The target was the alpha-isopropylmalate synthase regulatory domain-containing protein from Acetobacterium.

Target sequence: MSSRSGSGVIDALYGAIMEAIGAPIELIDYRINSLSRGKGSLGKVTAQIRCDDQLFSGKAIEQDVMRASALALINAVNKMLLK

Starting antibody Fv, numbered sequentially along each chain: VH: QVQLQESGPGLVKPSETLSLTCTVSGGSIINVLSSLGWIRQPPGKGLEWIGSIAPSGRTTYNPSLKSRVTISVDTSKNQFSLKMNSMTAADTAVYYCARLSLDLELLLGHQYEMYIEYWGQGTLVTVSS VL: QSALTQPPSVSGAPGQRVAISCTGSSANIGAGNLVHWYQQLPRTAPKLLIYGNDFRASGVPDRFSGSQSGTSASLVITGLQPEDEADYFCQSRDSSLNARVFGTGTKVTVL

The two are predicted to dock like this:
């Protein structure tokens, strides 16, 4: 597991997303699953957001759970922006 | 390998509207950690920020130009545009389109300020009667 | 709109060190806003050189380095090469204007 907290990562990403898109989104689900144990563990993160009553999901798998969290949220937001 | 290319007229008459288009290739025009922008440079002089547009469509303009500038996006063509009304000789410059980016490591360190990662080649716009 | 102040020119012989200052105010660099640097080779578009005060952009040699202190920033080129002859611009955000502001530009001449 990364030494950084999940809430710290989410706060930083939320701030950047708000600045970049200029509109609020609602994070409604955020899940972290460890895919291995011990050295070199992988984290799978699934994030779900809501905007205008539509749901968008993003996933990522990384050795660093903070990076997985950031990418999962970014992937969800990018799906929203393309629709 | 994102690339940007400006297109539009090189000559504009005083008081008329400049209209430029930037075509983005090698990547999507829409990305949450990016914005699209315009910068200009009068011949032999420095750089001036014109404005930017966020993925949501929210615009931010240089206060000195705000009353006559509009930036817009056409996602279906992977393009974005600059319109600038009431052109004068002082507006003669090379106009650059740009893609601004936010580095993930800076973001994780609570630094949210974007930088211009990709510049177009620039197009000279001359305002002359 | 305020500009960040840079020396108009600096020069050095090949292999020497040059430094370019970028002087701002409490409204921009002194507010904790990041400084970015762009290199503009003759008759070309600018390109990103340094971002976030001291991170090098992809492909930029480590002889280029950036720093920030107080209301000012600095770009240092060590081991000066002929291809470094260019204009260099700093850039930050001005919090009072809510706008991006560029430095006045510095021409580096390689002797």
């Amino acid at each position: 597991m990364s030494s950084r907290s999940g809430s710290g990562v989410i706060d930083a990403l939320y701030g950047a997303i708000m600045e970049a898109i200029g509109a609020p989104i609602e994070l409604i689900d955020y899940r972290i699953n460890s895919l291995s144990r011990g050295k070199g563990s992988l984290g799978k993160v699934t994030a779900q957001i809501r905007c205008d009553d539509q749901l968008f999901s993003g996933k990522a798998i990384e050795q660093d759970v903070m990076r997985a969290s950031a990418l999962a949220l970014i992937n969800a937001v990018n799906k929203m922006l393309l629709k | 390998q994102v690339q940007l290319q400006e297109s539009g007229p090189g000559l504009v008459k005083p008081s008329e509207t400049l209209s430029l288009t930037c075509t983005v290739s090698g990547g999507s025009i829409i990305n949450v950690l990016s914005s699209l922008g315009w910068i200009r440079q009068p011949p032999g002089k420095g750089l001036e920020w014109i404005g930017s547009i966020a993925p949501s469509g929210r615009t931010t303009y240089n206060p000195s130009l705000k009353s006559r500038v509009t930036i817009s996006v056409d996602t279906s063509k992977n393009q974005f545009s600059l319109k600038m009304n009431s052109m004068t000789a002082a507006d003669t410059a090379v106009y650059y389109c740009a893609r601004l980016s936010l580095d993930l490591e800076l973001l994780l360190g609570h630094q949210y300020e974007m930088y211009i990662e990709y510049w177009g080649q620039g197009t000279l716009v001359t305002v002359s009667s | 709109q305020s500009a960040l102040t840079q020396p108009p020119s600096v020069s050095g012989a090949p292999g020497q060190r040059v430094a370019i200052s970028c002087t701002g105010s409490s409204a921009n660099i002194g507010a904790g806003n990041l400084v970015h640097w762009y290199q503009q080779l003759p008759r070309t578009a600018p390109k990103l050189l340094i971002y976030g005060n001291d991170f090098r952009a992809s492909g930029v040699p480590d002889r280029f380095s950036g720093s920030q202190s107080g209301t000012s920033a600095s770009l240092v080129i060590t081991g000066l090469q002929p291809e470094d002859e260019a204009d260099y611009f700093c850039q930050s955000r001005d919090s009072s204007l809510n706008a991006r502001v560029f430095g006045t530009g510095t021409k580096v001449t390689v002797l």

Every structure and outcome here came from a computer prediction, and none was measured in an assay.

## Design 1: VH position 112

Per the model, VH Y112→T probably boosted affinity for the target. The tyrosine, in CDR-H3, had rested against A16 on a target helix. Threonine kept that contact with a much smaller side chain, and over in CDR-H1, VH V32 picked up a contact with target I21. The aromatic ring was apparently unnecessary, and removing it may have let the binder settle more closely. This became the working design.

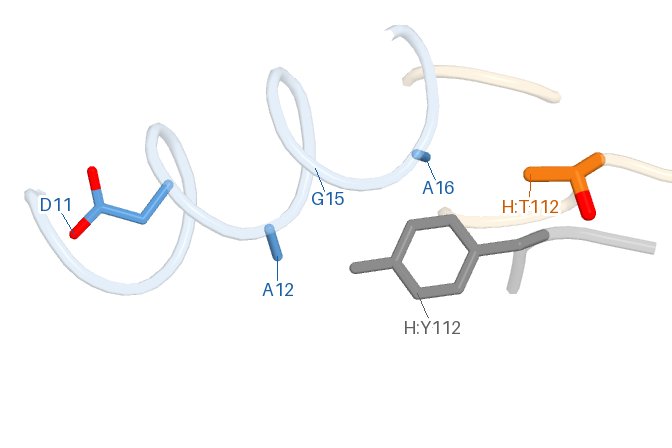
VH Y112→T near target A12 and A16, with the old side chain in gray, the new one in orange and target residues in blue. In every panel, a dashed line is a polar contact in that particular model; the text counts only contacts that most of the models share.

## Design 2: VH position 56

Put simply, VH S56→T was predicted to leave the binder sticking about as tightly as before. This CDR-H2 serine hydrogen-bonded to the backbone of target I21 and lay against G22, where a helix gave way to a loop. Threonine, which also has a hydroxyl, kept the bond and leaned on target I21 and A23 instead. It looked like an even trade, and the working design kept serine.

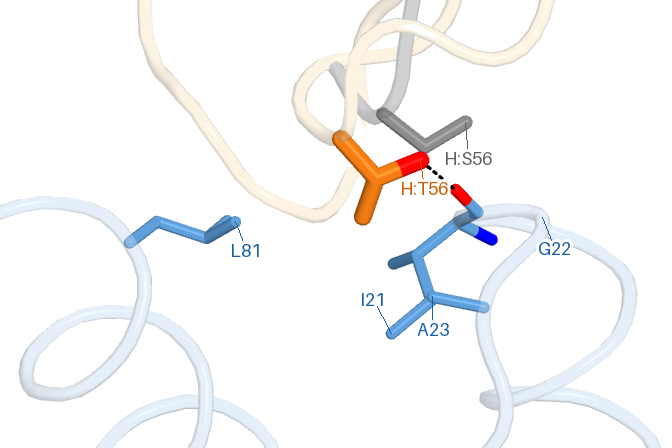
VH S56→T beside target I21, G22 and A23.

## Design 3: VH position 108

With VH L108→V, modelled engagement of the target persisted essentially unchanged. Leucine had reached from CDR-H3 to target L13, M66 and R67, while the shorter valine only grazed M66, R67 and A70. Its neighbor VH L107 gained a contact with target I74, which may have made up the difference. The edit was not carried forward.

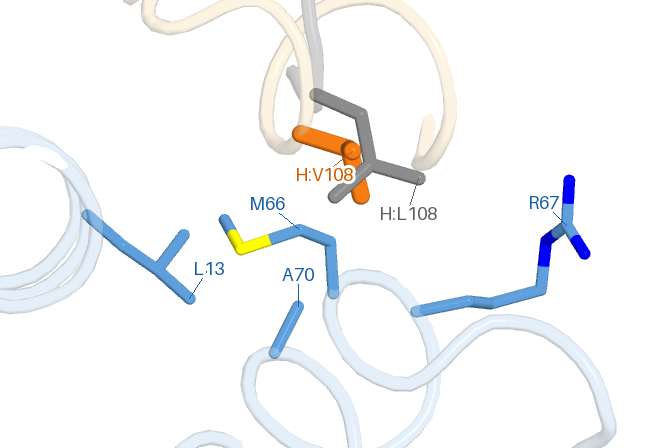
VH L108→V with target L13, M66, R67 and A70.

## Design 4: VH position 110 and VL position 55

Together, VH H110→L in CDR-H3 and VL F55→K in CDR-L2 strongly favored predicted binding. Histidine had touched target A12, and leucine extended that contact to L13. Both target side chains are nonpolar, so they plausibly suited leucine better than a polar imidazole ring.

VL position 55 made no consistent contact with the target as either phenylalanine or lysine. That made the VH edit the easier explanation, but neither was tried alone. Both entered the working design.

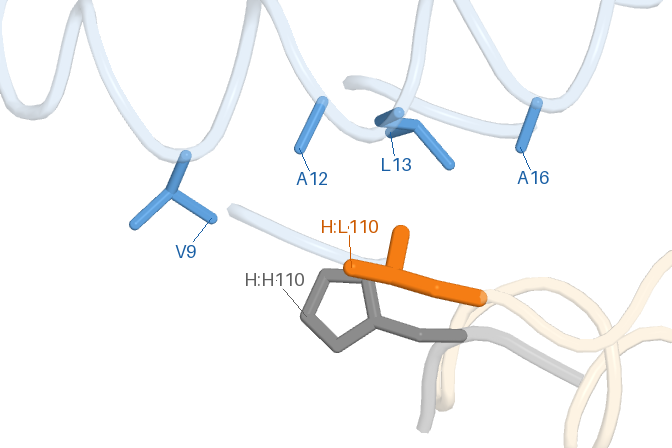
VH H110→L among target V9, A12, L13 and A16.

## Design 5: VH position 56 again

Per the model, repeating VH S56→T on the updated working design probably did not alter affinity. Serine now hydrogen-bonded to the backbone of target I21 and G22, including a bond from its own backbone to I21. Threonine retained a hydrogen bond to I21 and nestled against I21 and A23, but the link between backbones and the bond to G22 disappeared. VH P55 also lost its contact with target I21. The gains and losses seemed to cancel, and serine stayed.

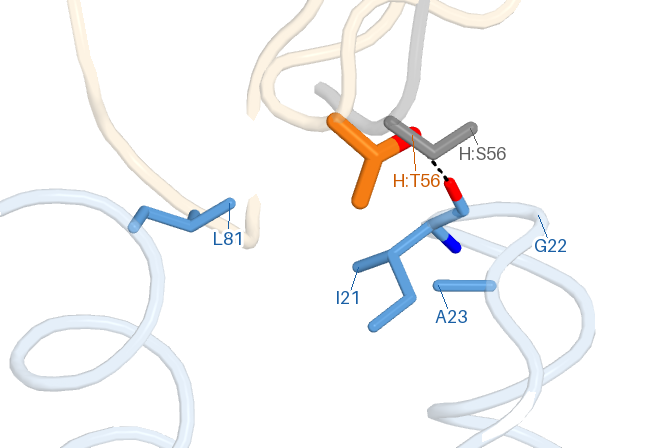
VH S56→T near target I21, G22, A23 and L81.

## Design 6: VH positions 55, 110 and 112

The combination of VH P55→T, L110→V and T112→S was predicted, put simply, to make the binder stick less tightly. In CDR-H2, proline had sat against target I21 and L81, which threonine only brushed, and the adjacent VH S56 lost the bond between its backbone and that of I21.

In CDR-H3, valine reached target A12 but no longer L13. Serine still touched target A16 and E19 and added A20, but lacked threonine's hydrogen bond to E19. Thinner nonpolar packing was a plausible cause, though no single edit could be blamed. All three were dropped.

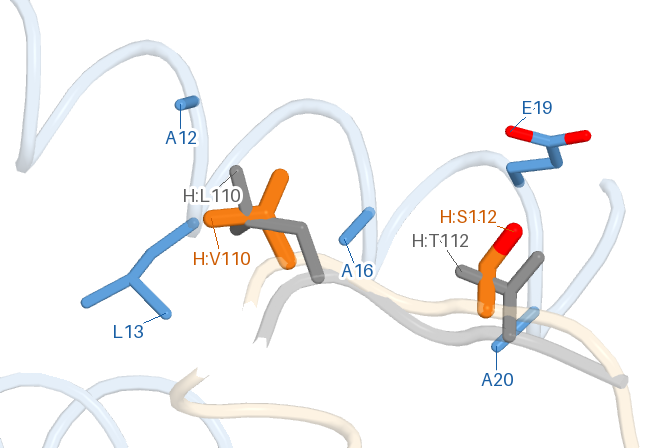
VH T112→S and L110→V with target A12, L13, A16, E19 and A20.

## Design 7: VH positions 33 and 108

For the variant with VH L33→E and L108→S, computed engagement of the target waned sharply. Glutamate in CDR-H1 still met target I74, as leucine had, but placed a charge beside a hydrocarbon side chain. Serine in CDR-H3 held on to target M66 and lost R67.

The changes spread: VH L107 traded target A16 for A70, VH P55 lost target L81, and VH T112 stopped resting against target E19. Polar groups pay a price for leaving water, and these greasy surfaces probably offered little in return. The working design kept both leucines.

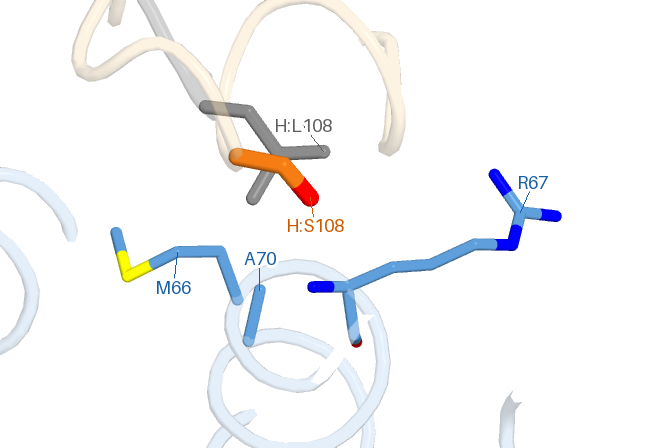
VH L108→S beside target M66, R67 and A70.

## Design 8: VH position 32

VH V32→A, within CDR-H1, favored predicted binding to the target. Valine had contacted target I21, I74, V77 and N78, with a hydrogen bond from its backbone to N78. Alanine kept only the V77 contact and that bond, so the contacts alone did not explain the gain. Perhaps the spot was crowded, and a methyl group let the backbone sit more comfortably against the helix. Alanine joined the working design.

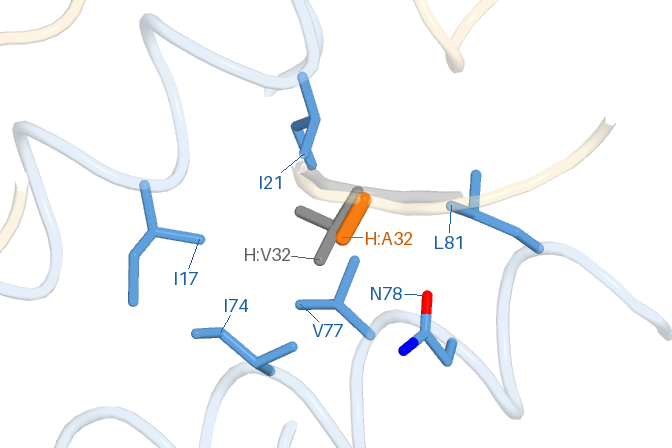
VH V32→A with target I21, I74, V77 and N78.

## Design 9: VH position 112 again

Per the model, VH T112→V probably made little difference to affinity. Valine has nearly the shape of threonine, with a methyl in place of the hydroxyl. It preserved the packing against target A16 and E19 while giving up the hydrogen bond to E19. This suggested that a compact, branched shape mattered more here than the bond did. Threonine remained in the working design.

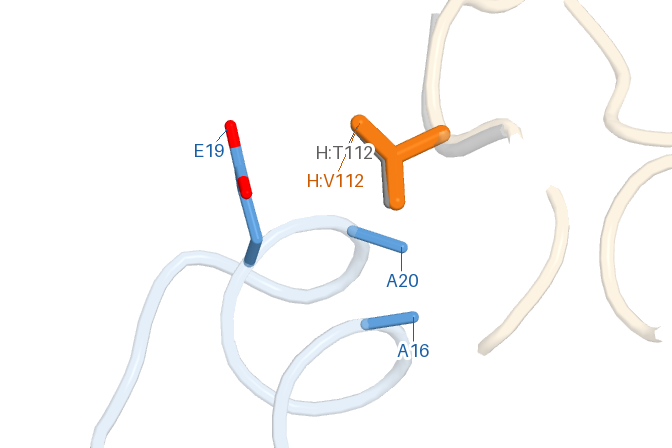
VH T112→V next to target A16, E19 and A20.

## Design 10: VH position 36

Put simply, VH L36→W was expected to leave the binder sticking much as before. Neither leucine nor the bulkier tryptophan made lasting contact with the target from this CDR-H1 position, so the added aromatic surface apparently had nothing to grip. The edit was left out.

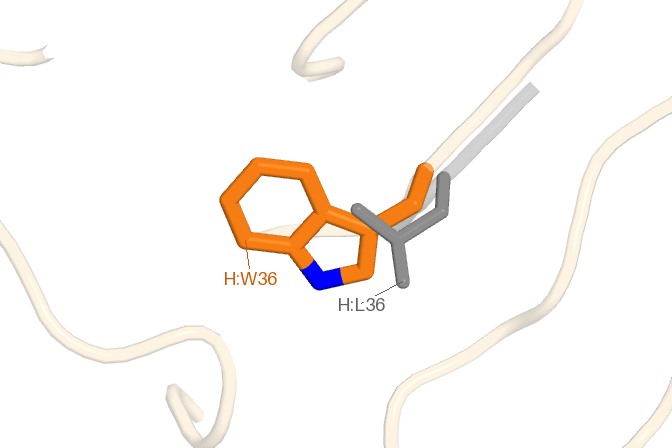
VH L36→W, with no target residue near enough to be drawn.

## Design 11: VH positions 108 and 110

With VH L108→Y and L110→P, modelled engagement of the target fell steeply. The leucine at VH 108 had lain against target M66 and R67; tyrosine touched L13 and M66 and hydrogen-bonded to the backbone of R67. At VH 110, proline lost leucine's contact with target A12 and found no steady replacement. Nearby, VH T112 lost its packing against target A16 and E19.

Proline restricts the backbone and tyrosine needs extra room, so either could have displaced this stretch of CDR-H3. Neither was kept.

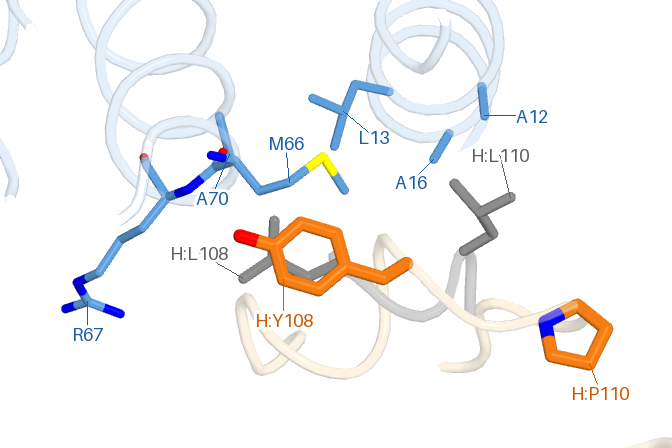
VH L108→Y and L110→P with target A12, L13, M66 and R67.

## Design 12: VH position 31

VH N31→T, within CDR-H1, had a roughly neutral influence on predicted binding. Both small polar residues merely skimmed target N78 and L81, which suggested a minor role for this side chain. Elsewhere, VH L104 gained a contact with target R67 while VH L108 lost one with target M66. The working design kept asparagine.

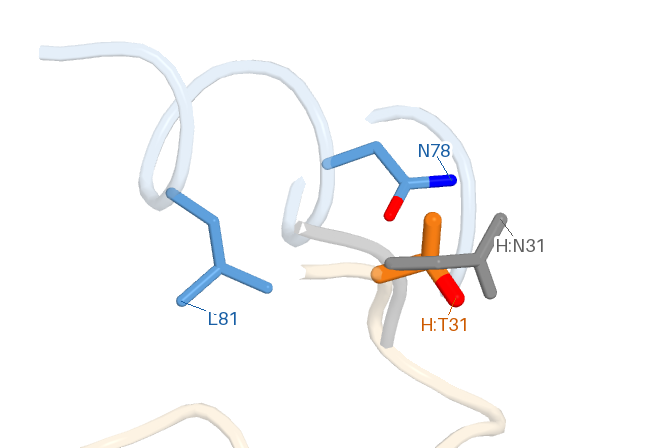
VH N31→T near target N78 and L81.

## Design 13: VH positions 32, 33 and 107

Per the model, VH A32→Y, L33→Y and L107→V together probably lowered affinity by a wide margin. Tyrosine at VH 32 spread across target I74, V77, N78 and L81, but lost the backbone hydrogen bond that alanine had made to N78. Tyrosine at VH 33 simply took over leucine's contact with target I74. In CDR-H3, VH L107 had spanned target L13, A16 and I17, whereas valine reached only I17.

VH S56 also lost its backbone-to-backbone bond with target I21, and VH T112 let go of target E19. The large rings may have propped the binder away from the helices while valine fell short, although their effects were not separated. The working design stayed as it was.

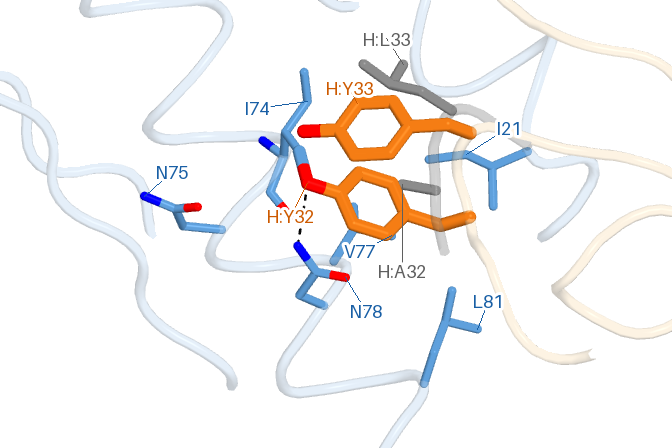
VH A32→Y and L33→Y alongside target I74, V77, N78 and L81.

## Design 14: VH positions 56, 57 and 60

Put simply, VH S56→T, G57→R and T60→Y, all in CDR-H2, were predicted to make the binder stick more tightly. Threonine gave up serine's contacts with target G22 and rested on I21 and A23, while preserving the backbone-to-backbone bond with I21 that had been lost in design 5. Arginine, like the glycine before it, had no stable target contact. Tyrosine lightly brushed target E19 and G22 from a position that had made no steady contact.

Farther away, VH L108 and L110 both gained target L13 and VH T112 gained target A20, though VH P55 lost target L81. Since S56→T alone had been neutral in earlier backgrounds, the benefit probably involved the other edits, perhaps through a shift in how the loops sat. All three were carried forward.

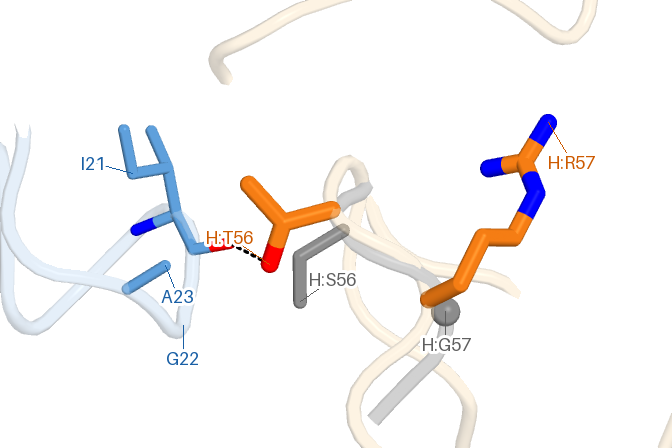
VH S56→T and G57→R near target I21, G22 and A23.

## Design 15: VH positions 54, 60 and 110

For the variant with VH A54→N, Y60→H and L110→F, computed engagement of the target waned. Alanine had only grazed target I21 and G22, and asparagine added a hydrogen bond to the I21 backbone. However, VH T56 lost both its packing and its backbone-to-backbone bond with that residue, hinting at competition within CDR-H2.

Histidine lacked tyrosine's light touch on target E19 and G22, phenylalanine met the same target A12 and L13 as leucine, and VH M114 lost target A20. Any of the edits could have contributed, and none was kept.

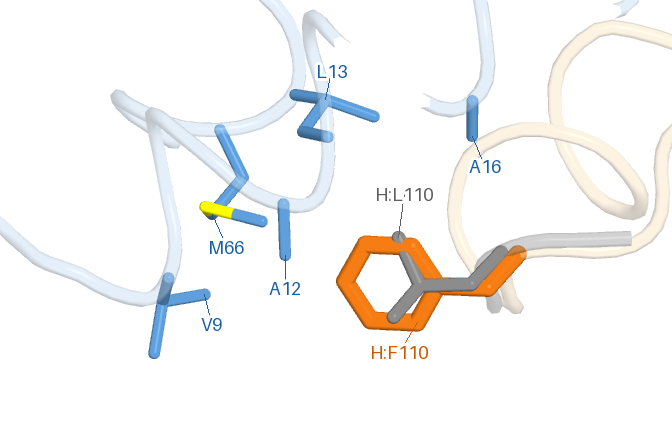
VH L110→F among target V9, A12, L13, A16 and M66.

## The final design

Design 14 was the best overall, with predicted binding far better than at the start. It carried VH V32→A, S56→T, G57→R, T60→Y, H110→L and Y112→T, plus VL F55→K, and its interface was modelled with confidence.

Final sequence: VH: QVQLQESGPGLVKPSETLSLTCTVSGGSIINALSSLGWIRQPPGKGLEWIGSIAPTRRTYYNPSLKSRVTISVDTSKNQFSLKMNSMTAADTAVYYCARLSLDLELLLGLQTEMYIEYWGQGTLVTVSS VL: QSALTQPPSVSGAPGQRVAISCTGSSANIGAGNLVHWYQQLPRTAPKLLIYGNDKRASGVPDRFSGSQSGTSASLVITGLQPEDEADYFCQSRDSSLNARVFGTGTKVTVL

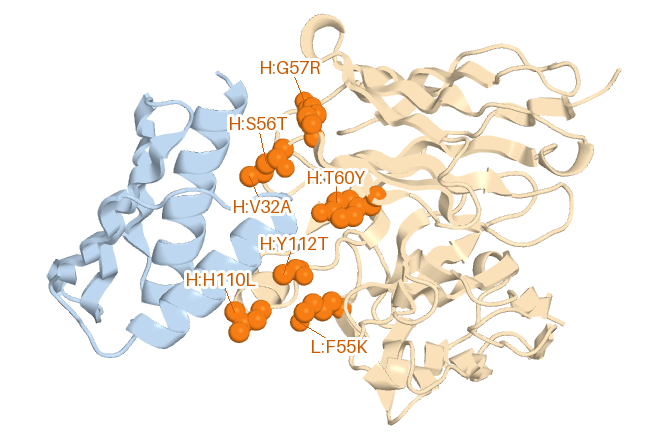
The whole final complex, with the target in pale blue, the binder in pale orange and side chains that differ from the start as orange spheres.

## What this target wanted from a binder

The predictions favored aliphatic side chains against the target's helices, with VH carrying the interface. In CDR-H3, VH L104 lay against target R67 and L71, VH L107 against A16 and I17, VH L108 against L13, M66 and R67, and VH L110 against A12 and L13. Valine was tolerated at VH 108, and a compact threonine or valine suited VH 112. VH M114 covered target A20, while VH E105 formed a salt bridge with target R67.

In CDR-H1, the predictions favored a small alanine at VH 32, its backbone bonded to target N78, with nonpolar VH I30 on target L81 and L82 and VH L33 on I74. In CDR-H2, they favored serine or threonine at VH 56, bonded to the backbone of target I21, flanked by VH P55 on I21 and VH R58 on G22.

The clearest things to avoid were polar replacements for the leucines at VH 33 and 108, large rings at VH 32, 33 and 108, proline at VH 110, and shorter side chains at VH 107 and 110. Each appeared only in combination with other edits, so these warnings were tentative for any single position. New contacts were no guarantee of tighter predicted binding, especially when they came at the cost of existing packing or backbone hydrogen bonds.